Engineer: An isoleucine flanked by two prolines sits in a loop of our target, an EthD domain-containing protein from Actinomycetes.

The target sequence is: MAKGIMFVESRPSSPEREQEYNTWYDDVHIPELLALDGIVAARRLRPVDGQGPYVAIYELEGDDLRAILDNMIANAGQLHMSDALQLDPAPIPRLFETTSERVGS

The starting nanobody is: QWQLVESGGGLVQAGGSLRLSCTASGFTFSDYIMGWYRQTAGNEREWVAWIYGESFALYADSVKGRFTISRDNAKNTVYLQMNSLKPEDTAVYYCAAVPIGSSVSPNPRYWGQGTPVTVSS

The two are predicted to dock like this:
């Protein structure tokens, strides 16, 4: 069983829609993705200095990390997308495999 | 060597239709998001549409409801059906391939040469 992450950068479609974008992302988008096989956890990060995109990190677990991503794409038509998400360009997942892990005390 | 070759551009009257095609070679077509961009003189390329997988399509607001992107993975070909064309759709249209699931930047990796579309009023 492999472990890894799906890393996604995205932005609100405009500053005026930023609250709408964050609410949709947290309350609608992430729950729908977590319902898919192999996406087991998620967290969102905002840029500390207000520069650059938001980041979503999804923890993946499965026999084939690419298959988890491919399944998400196959189900993407059933996701409830928001006009508050910037689509030029649309967010595109990047995939990384975990090679080691340490937990501090 | 990778290649993206667009075709189907031309001159059309406002309200008309055109279908663009883009045929790919030299890379694994099914591993890429395929898309269309357009450019007018003196401006940056503008995103028009992307298609994820076989059927998940996203569109710029300016073309939503009028343009349809589709792909045929068996033919390594992506299409753009353009209906209800307007003079402001006049541009050079570019096919693009965007990697998905790689660890590198998600910007377009491969571009076609462009196919001109002119919509007369």
């Amino acid at each position: 069983m492999a472990k890894g992450i799906m890393f996604v950068e995205s932005r609100p479609s405009s500053p005026e829609r930023e609250q709408e974008y964050n609410t949709w992302y947290d309350d609608v988008h992430i729950p729908e993705l977590l319902a898919l096989d192999g996406i087991v956890a998620a967290r969102r990060l905002r840029p500390v200095d207000g520069q650059g995109p938001y980041v979503a990190i999804y923890e993946l677990e499965g026999d084939d990390l690419r298959a988890i991503l491919d399944n998400m794409i196959a189900n993407a038509g059933q996701l409830h997308m928001s006009d508050a998400l910037q689509l030029d360009p649309a967010p595109i997942p990047r995939l990384f495999e975990t090679t080691s892990e340490r937990v501090g005390s | 060597q990778w290649q993206l070759v667009e075709s189907g551009g031309g001159l059309v009257q406002a309200g008309g239709s055109l279908r663009l095609s883009c045929t790919a070679s030299g890379f694994t077509f099914s591993d890429y998001i395929m898309g269309w961009y357009r450019q007018t003189a003196g401006n940056e390329r503008e995103w028009v549409a992307w298609i994820y997988g076989e059927s998940f399509a996203l569109y710029a607001d300016s073309v939503k409801g009028r343009f349809t992107i589709s792909r045929d993975n068996a033919k390594n070909t992506v299409y753009l059906q353009m209906n209800s064309l307007k003079p402001e759709d006049t541009a050079v249209y570019y096919c693009a391939a965007v990697p998905i699931g790689s660890s590198v930047s998600p910007n377009p990796r491969y571009w076609g040469q462009g196919t001109p579309v002119t919509v007369s009023s």

How do they meet?

Analyst: The structures and binding effects here are all model predictions, not experimental findings. That isoleucine, target Ile92, lies against binder Ile33 in CDR1, Trp50 in CDR2, and Ile100 and Pro106 in CDR3. The CDR3 backbone hydrogen-bonds to target Pro93, Arg94 and Leu95, while binder Asp31 forms a salt bridge with target Arg66. Each mutant is compared with the parent sequence, the best design so far.

Engineer: What does P106W do in CDR3?

Analyst: It ranks far worse. Binder Pro106 rests against target Ile92, and with tryptophan there the model finds no reliable binding arrangement. The large indole probably needs more room than this spot offers.

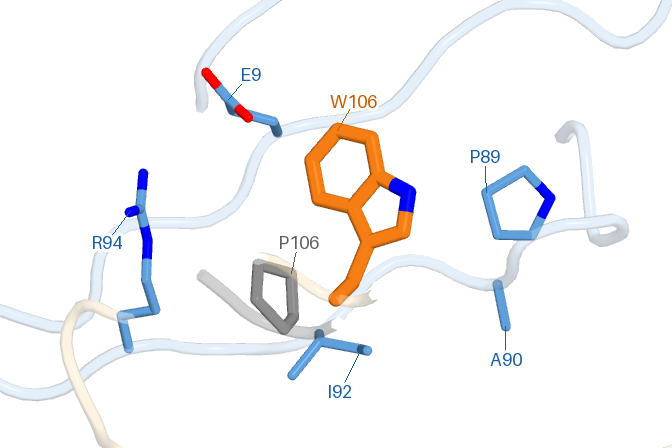
P106W, with the old side chain gray, the new one orange, and target residues including Ala90, Ile92 and Arg94 blue. Here and below, any dashes link polar atoms that lie close in one sampled model; the discussion ignores those that don't recur across predictions.

Engineer: And S103A, in the same loop?

Analyst: Predicted affinity is about the same, so the parent sequence stays. Like serine, alanine touches target Phe96 and hydrogen-bonds to target Arg94 through its backbone, suggesting the hydroxyl is dispensable. The backbone bond to target Leu95 passes from binder Ser102 to Gly101.

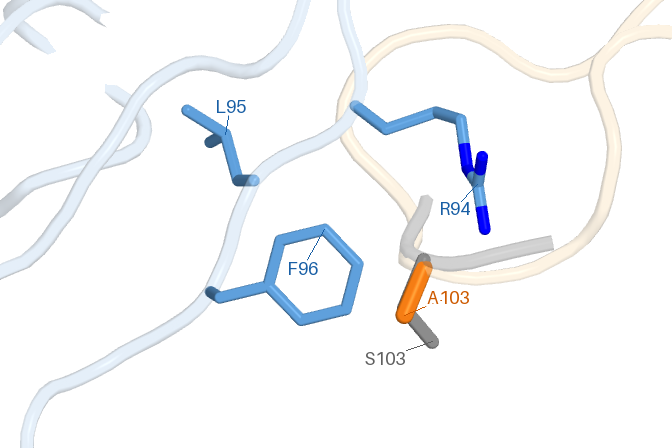
S103A beside target Arg94, Leu95 and Phe96.

Engineer: How about Y52S/G53R/G101A/S103V, across CDR2 and CDR3?

Analyst: That mutant comes out far behind in the prediction, with no dependable placement. In the parent sequence, Tyr52 touches target Ile73 and bonds to the target's Pro91 backbone, while binder Gly101 pairs backbones with target Pro93. Removing the ring or crowding the glycine positions could hurt, but the four replacements cannot be separated.

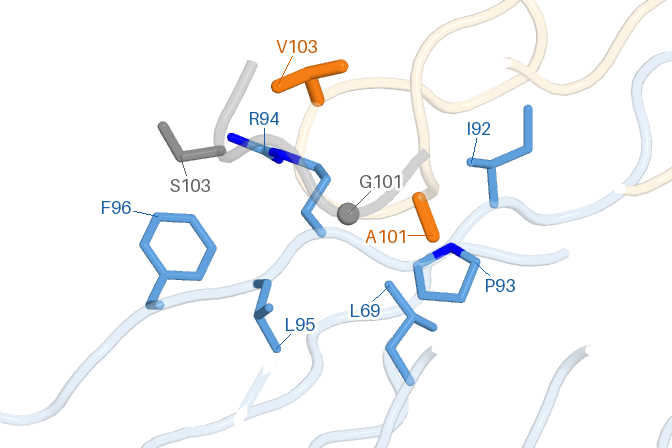
S103V and G101A laid onto the earlier design's pose, near target Pro93, Arg94, Leu95 and Phe96.

Engineer: What happens with G53W/I100M/S103I/P106V?

Analyst: It is a far poorer predicted binder, and its position on the target is uncertain. Binder Ile100 normally nestles among target Ile73, Ile92 and Pro93, while binder Gly53 only grazes that Ile73. All four new side chains are hydrophobic, so shape may be the trouble, though no single replacement can be blamed.

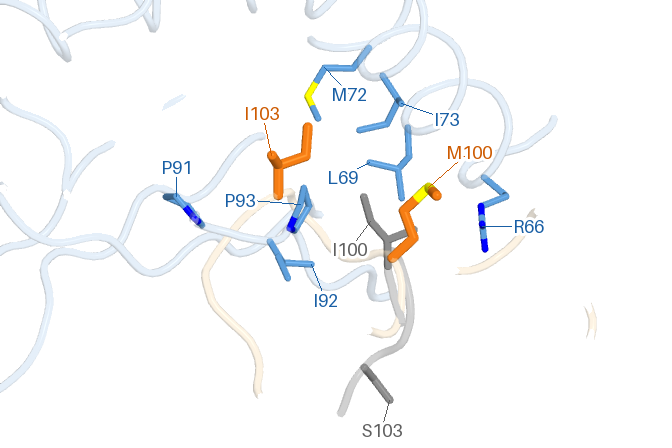
S103I and I100M laid onto the earlier design's pose, near target Leu69, Ile73, Ile92 and Pro93.

Engineer: What about F56R alone, in CDR2?

Analyst: Predicted affinity is much lower. Binder Phe56 covers target Ala76 on a helix, whereas arginine yields no convincing complex. A charged group is probably a poor partner for that nonpolar surface.

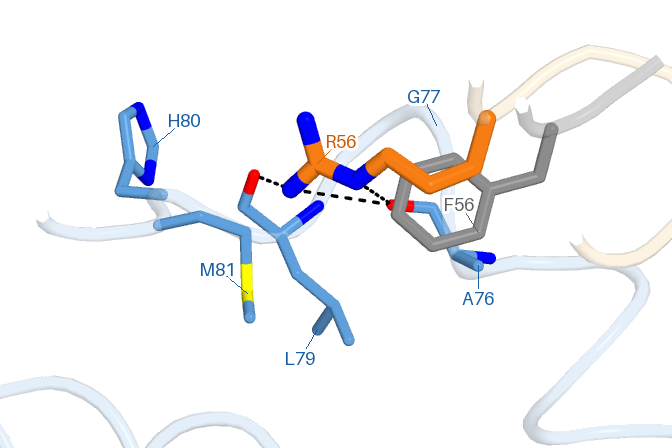
F56R near target Ala76, Gly77 and Met81.

Engineer: And S30K/S55N/F56L/S103A, spanning all three CDRs?

Analyst: This ranks far better and becomes the parent sequence. Binder Ser30 and Ser55 have no consistent partners, but Lys30 forms a salt bridge with target Asp70, and Asn55 bonds to the backbone of target Ala74 and touches target Gly77. Binder Leu56 reaches target Met81 as well as Ala76, and binder Ala103 stays against target Phe96.

Elsewhere, binder Tyr37 gains a hydrogen bond to target Asp88, and binder Trp50 trades contact with target Ile92 for a bond to the target's Leu87 backbone. Binder Tyr52 leaves target Ile73, and the CDR3 backbone bonds to target Arg94 and Leu95 lapse. The wider grip on the helical surface plausibly outweighs these losses, but the credit belongs to the set.

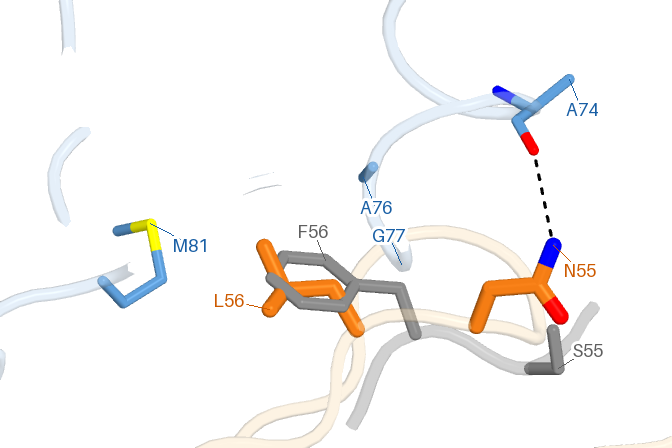
F56L and S55N with target Ala74, Ala76, Gly77 and Met81.

Engineer: From there, what does W50E/L58H do in CDR2?

Analyst: By the model, it is far less likely to bind, and no clear docking emerges. Binder Trp50 ordinarily lies on target Ala90, and binder Leu58 on target Met81 and Leu87. Glutamate and histidine probably cover this hydrophobic patch poorly.

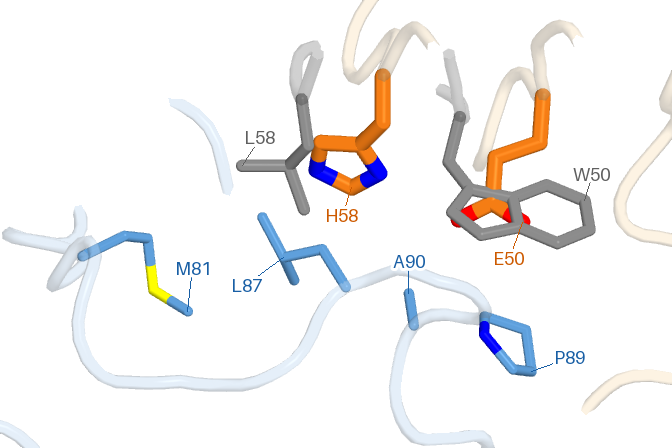
W50E and L58H near target Met81, Leu87 and Ala90.

Engineer: How does D31W/L56F fare?

Analyst: It ranks far worse. Binder Trp31 has no lasting contact, so the salt bridge to target Arg66 goes, and the restored Phe56 touches target Ala76 but misses Met81. The binder's Lys30 salt bridge and its Tyr37 and Trp50 hydrogen bonds also vanish, although some original packing returns. Either replacement could be responsible.

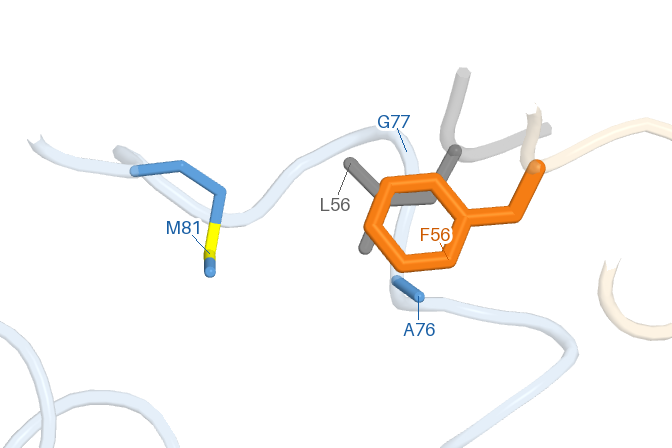
L56F beside target Ala76, Gly77 and Met81.

Engineer: What about P106T?

Analyst: It comes out ahead in the prediction and is carried forward. Threonine only brushes target Ile92, and binder Ile33 loses its packing there too. However, binder Tyr37, Trp50 and Asn107 gain packing against target Asp88, Leu87 and Pro89, respectively. Exchanging rigid proline for another small residue may let the neighbours settle against that loop.

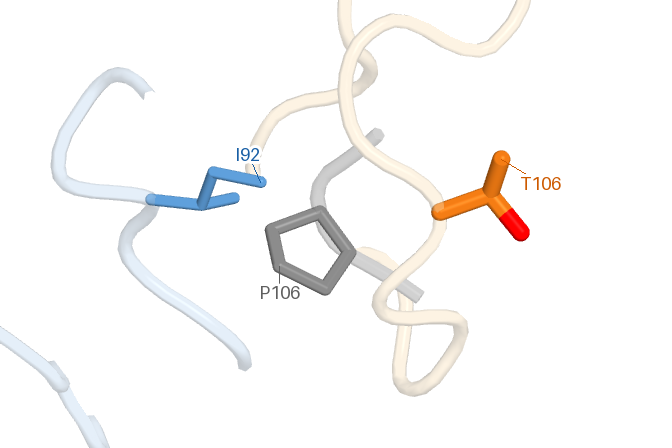
P106T beside target Ile92.

Engineer: And I33Q/L56E, in CDR1 and CDR2?

Analyst: Predicted affinity is far lower, with no trustworthy complex. Binder Ile33 only skims target Ala90 and Pro91, but binder Leu56 sits on target Ala76 and Met81. Burying a carboxylate there is probably costly, echoing the arginine result, though the glutamine may contribute.

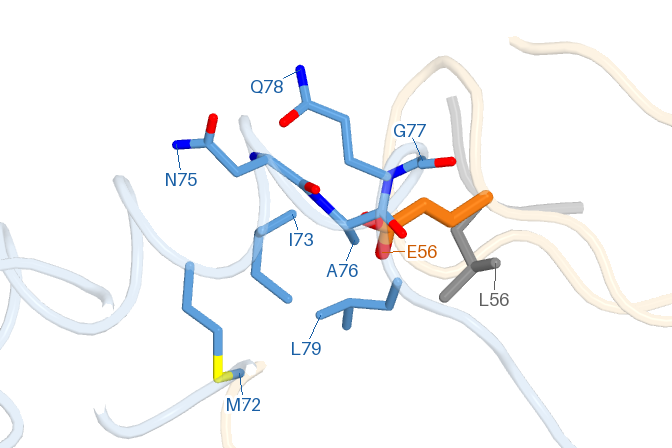
L56E laid onto the earlier design's pose, near target Ile73, Ala76 and Gly77.

Engineer: What does L56N/G101S give?

Analyst: A much poorer predicted binder, which the model cannot place reliably. Asparagine is close to leucine in size but polar, so it may suit target Ala76 and Met81 badly. Serine could also disturb the backbone pairing of binder Gly101 with target Pro93.

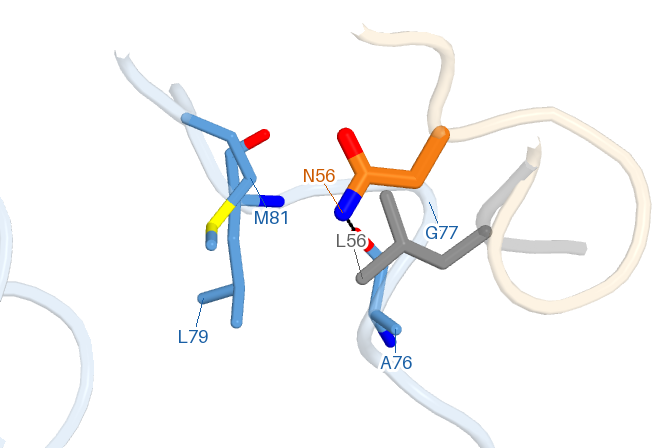
L56N near target Ala76, Leu79 and Met81.

Engineer: How about P99M/S102W/T106Y/N107I, all in CDR3?

Analyst: The mutant falls far behind in the prediction and has no settled orientation. Binder Pro99, Ser102 and Thr106 touch the target only lightly, and each becomes bulkier. Binder Asn107, which contacts target Pro89 and Ile92 and bonds to the Ala90 backbone, loses its amide. Crowding is plausible, as with P106W.

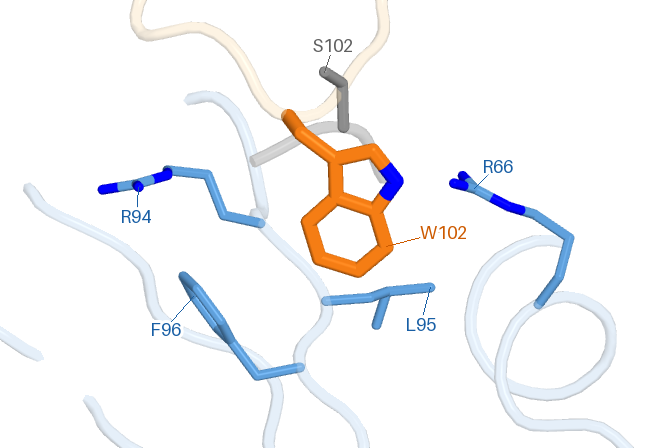
S102W near target Arg66, Arg94, Leu95 and Phe96.

Engineer: And D31P/L58H?

Analyst: It ranks far worse. Proline gives up the salt bridge to target Arg66, and histidine keeps target Leu87 but loses Met81. The nanobody shifts, its Asn55 losing the bond to target Ala74 and its framework Lys64 a salt bridge with target Asp83. Both replaced residues may help hold the alignment.

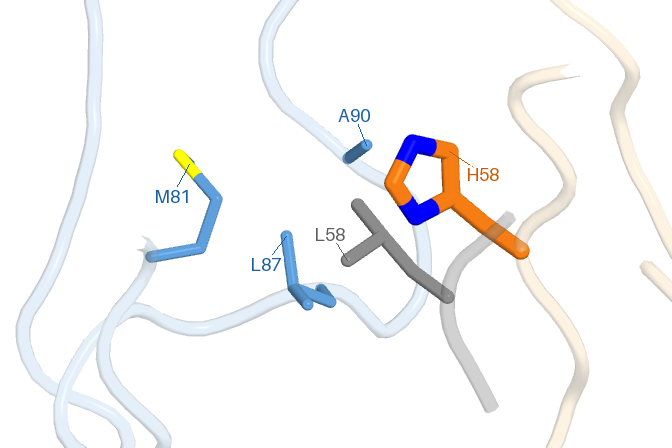
L58H with target Met81, Leu87 and Ala90.

Engineer: What happens with W50F/S105I?

Analyst: Predicted affinity is lower. Phenylalanine still covers target Ala90, but it no longer packs against target Leu87 and lacks the indole NH to bond to that backbone. Binder Ile105 touches target Arg94 as serine does, while binder Asn107 lets go of target Pro89 and Ala90. Losing tryptophan seems the likelier cause, though it is not isolated.

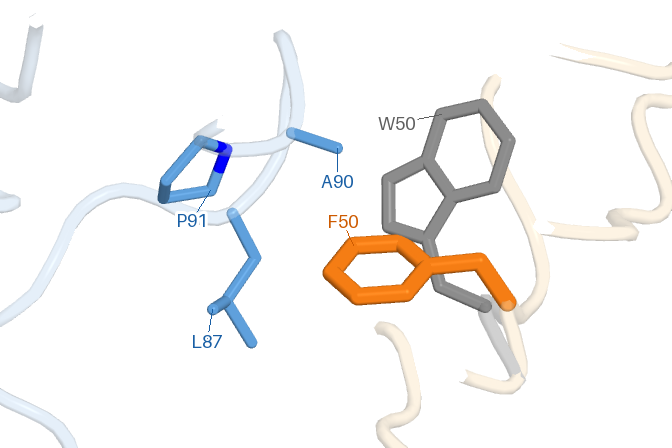
W50F beside target Leu87, Ala90 and Pro91.

Engineer: What about P99E in CDR3?

Analyst: It ranks about level and is not kept. Either residue merely grazes target Ile92, and binder Ile100 loses contact with target Leu69 at no evident cost. The charge is probably tolerated because it lies mostly outside the interface.

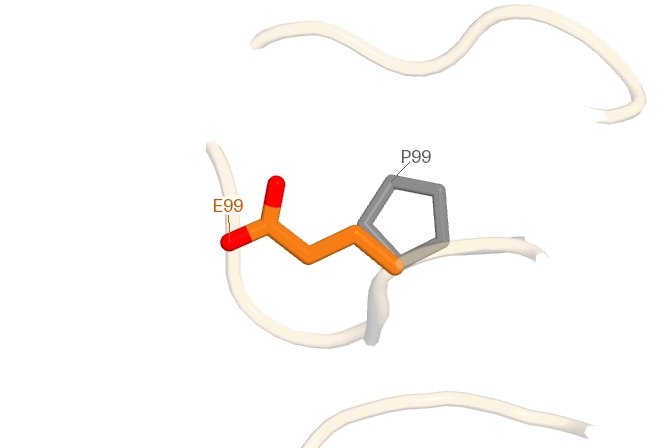
P99E, with no target residue close enough to be drawn.

Engineer: And I33L/V104E, in CDR1 and CDR3?

Analyst: This is a better predicted binder and becomes the parent sequence. Leucine, branching farther from the backbone, reaches target Ile92, while glutamate, like valine, hardly meets target Arg94. Binder Thr106 now rests on both those target residues, and binder Gly101 adds a backbone bond to target Leu95, although binder Asn107 loses its contacts. Closer packing may explain the gain, but longer-range attraction between glutamate and arginine could contribute.

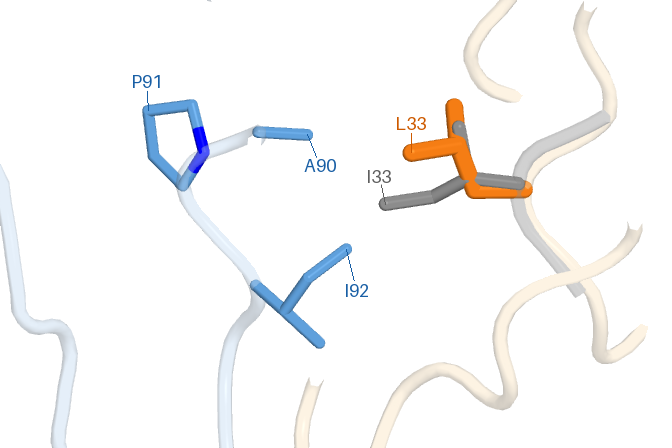
I33L with target Ala90, Pro91 and Ile92.

Engineer: How does Y52R do in CDR2?

Analyst: The model makes it far less likely to bind. Binder Tyr52 hydrogen-bonds to the backbone of target Pro91, and arginine leaves no credible bound structure. Arginine can donate hydrogen bonds too, so the site probably prefers tyrosine's rigid, uncharged ring.

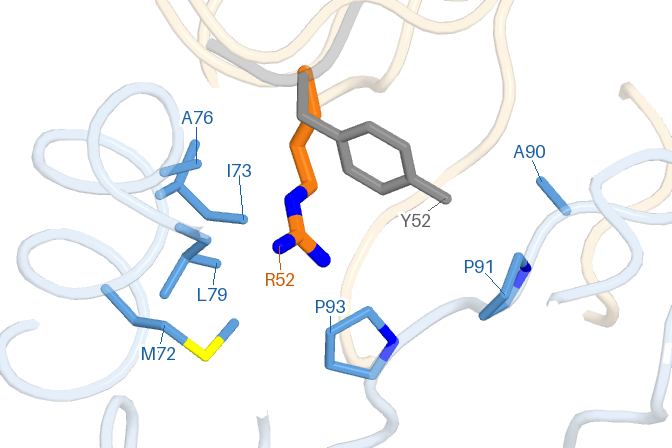
Y52R laid onto the earlier design's pose, near target Met72, Ile73 and Pro91.

Engineer: And E104D?

Analyst: Predicted affinity is essentially unchanged, so glutamate stays. Both acids make only glancing contact with target Arg94. Binder Asn107 regains its bond to target Ala90, while the binder's Lys30 salt bridge and Thr106 packing disappear. The contacts do not readily explain the tie.

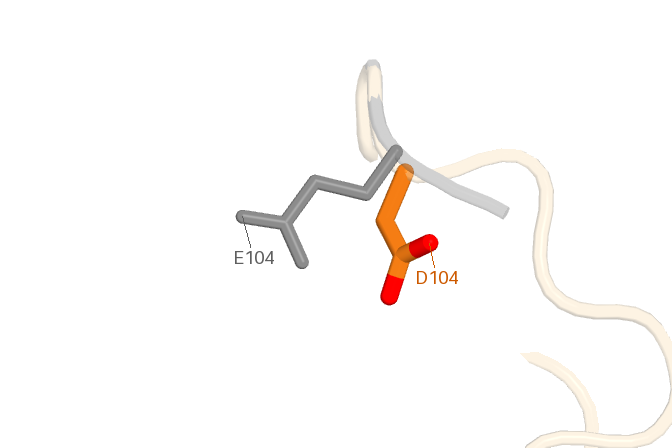
E104D, with no target residue near enough to be shown.

Engineer: Which design is best overall?

Analyst: The one carrying S30K/I33L/S55N/F56L/S103A/V104E/P106T. It ranks far better than the start, and its interface is predicted with confidence.

Its sequence is: QWQLVESGGGLVQAGGSLRLSCTASGFTFKDYLMGWYRQTAGNEREWVAWIYGENLALYADSVKGRFTISRDNAKNTVYLQMNSLKPEDTAVYYCAAVPIGSAESTNPRYWGQGTPVTVSS

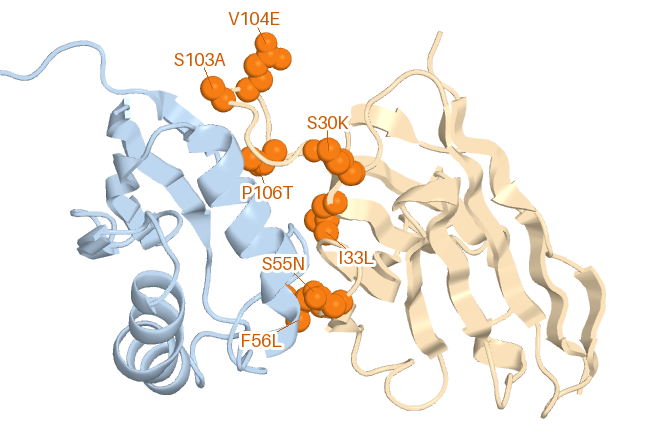
The whole final complex, target pale blue and binder pale orange, with side chains that differ from the start as orange spheres.

Engineer: So what does this target want from a binder?

Analyst: The predictions favor a fitted hydrophobic centre. Binder Leu33 and a small residue at 106 meet target Ile92, binder Ile100 covers target Leu69, Ile73 and Pro93, and binder Leu56 and Leu58 span target Ala76, Met81 and Leu87. Binder Trp50 and Tyr52 supply aromatic side chains that also hydrogen-bond to the target backbone. Small residues at binder 101 and 103 accompany the backbone bonds along target Pro93 to Leu95.

Around that centre, the favored design has polar partners: binder Asp31, Lys30 and Lys64 opposite target Arg66, Asp70 and Asp83, respectively, and binder Asn55 at the helix backbone, though their individual worth is unresolved. On the binder, the predictions argue most directly against arginine at 52 or 56 and tryptophan at 106. Combined replacements also caution against polar residues at 50, 56 and 58, enlarging Gly101, and giving up Asp31.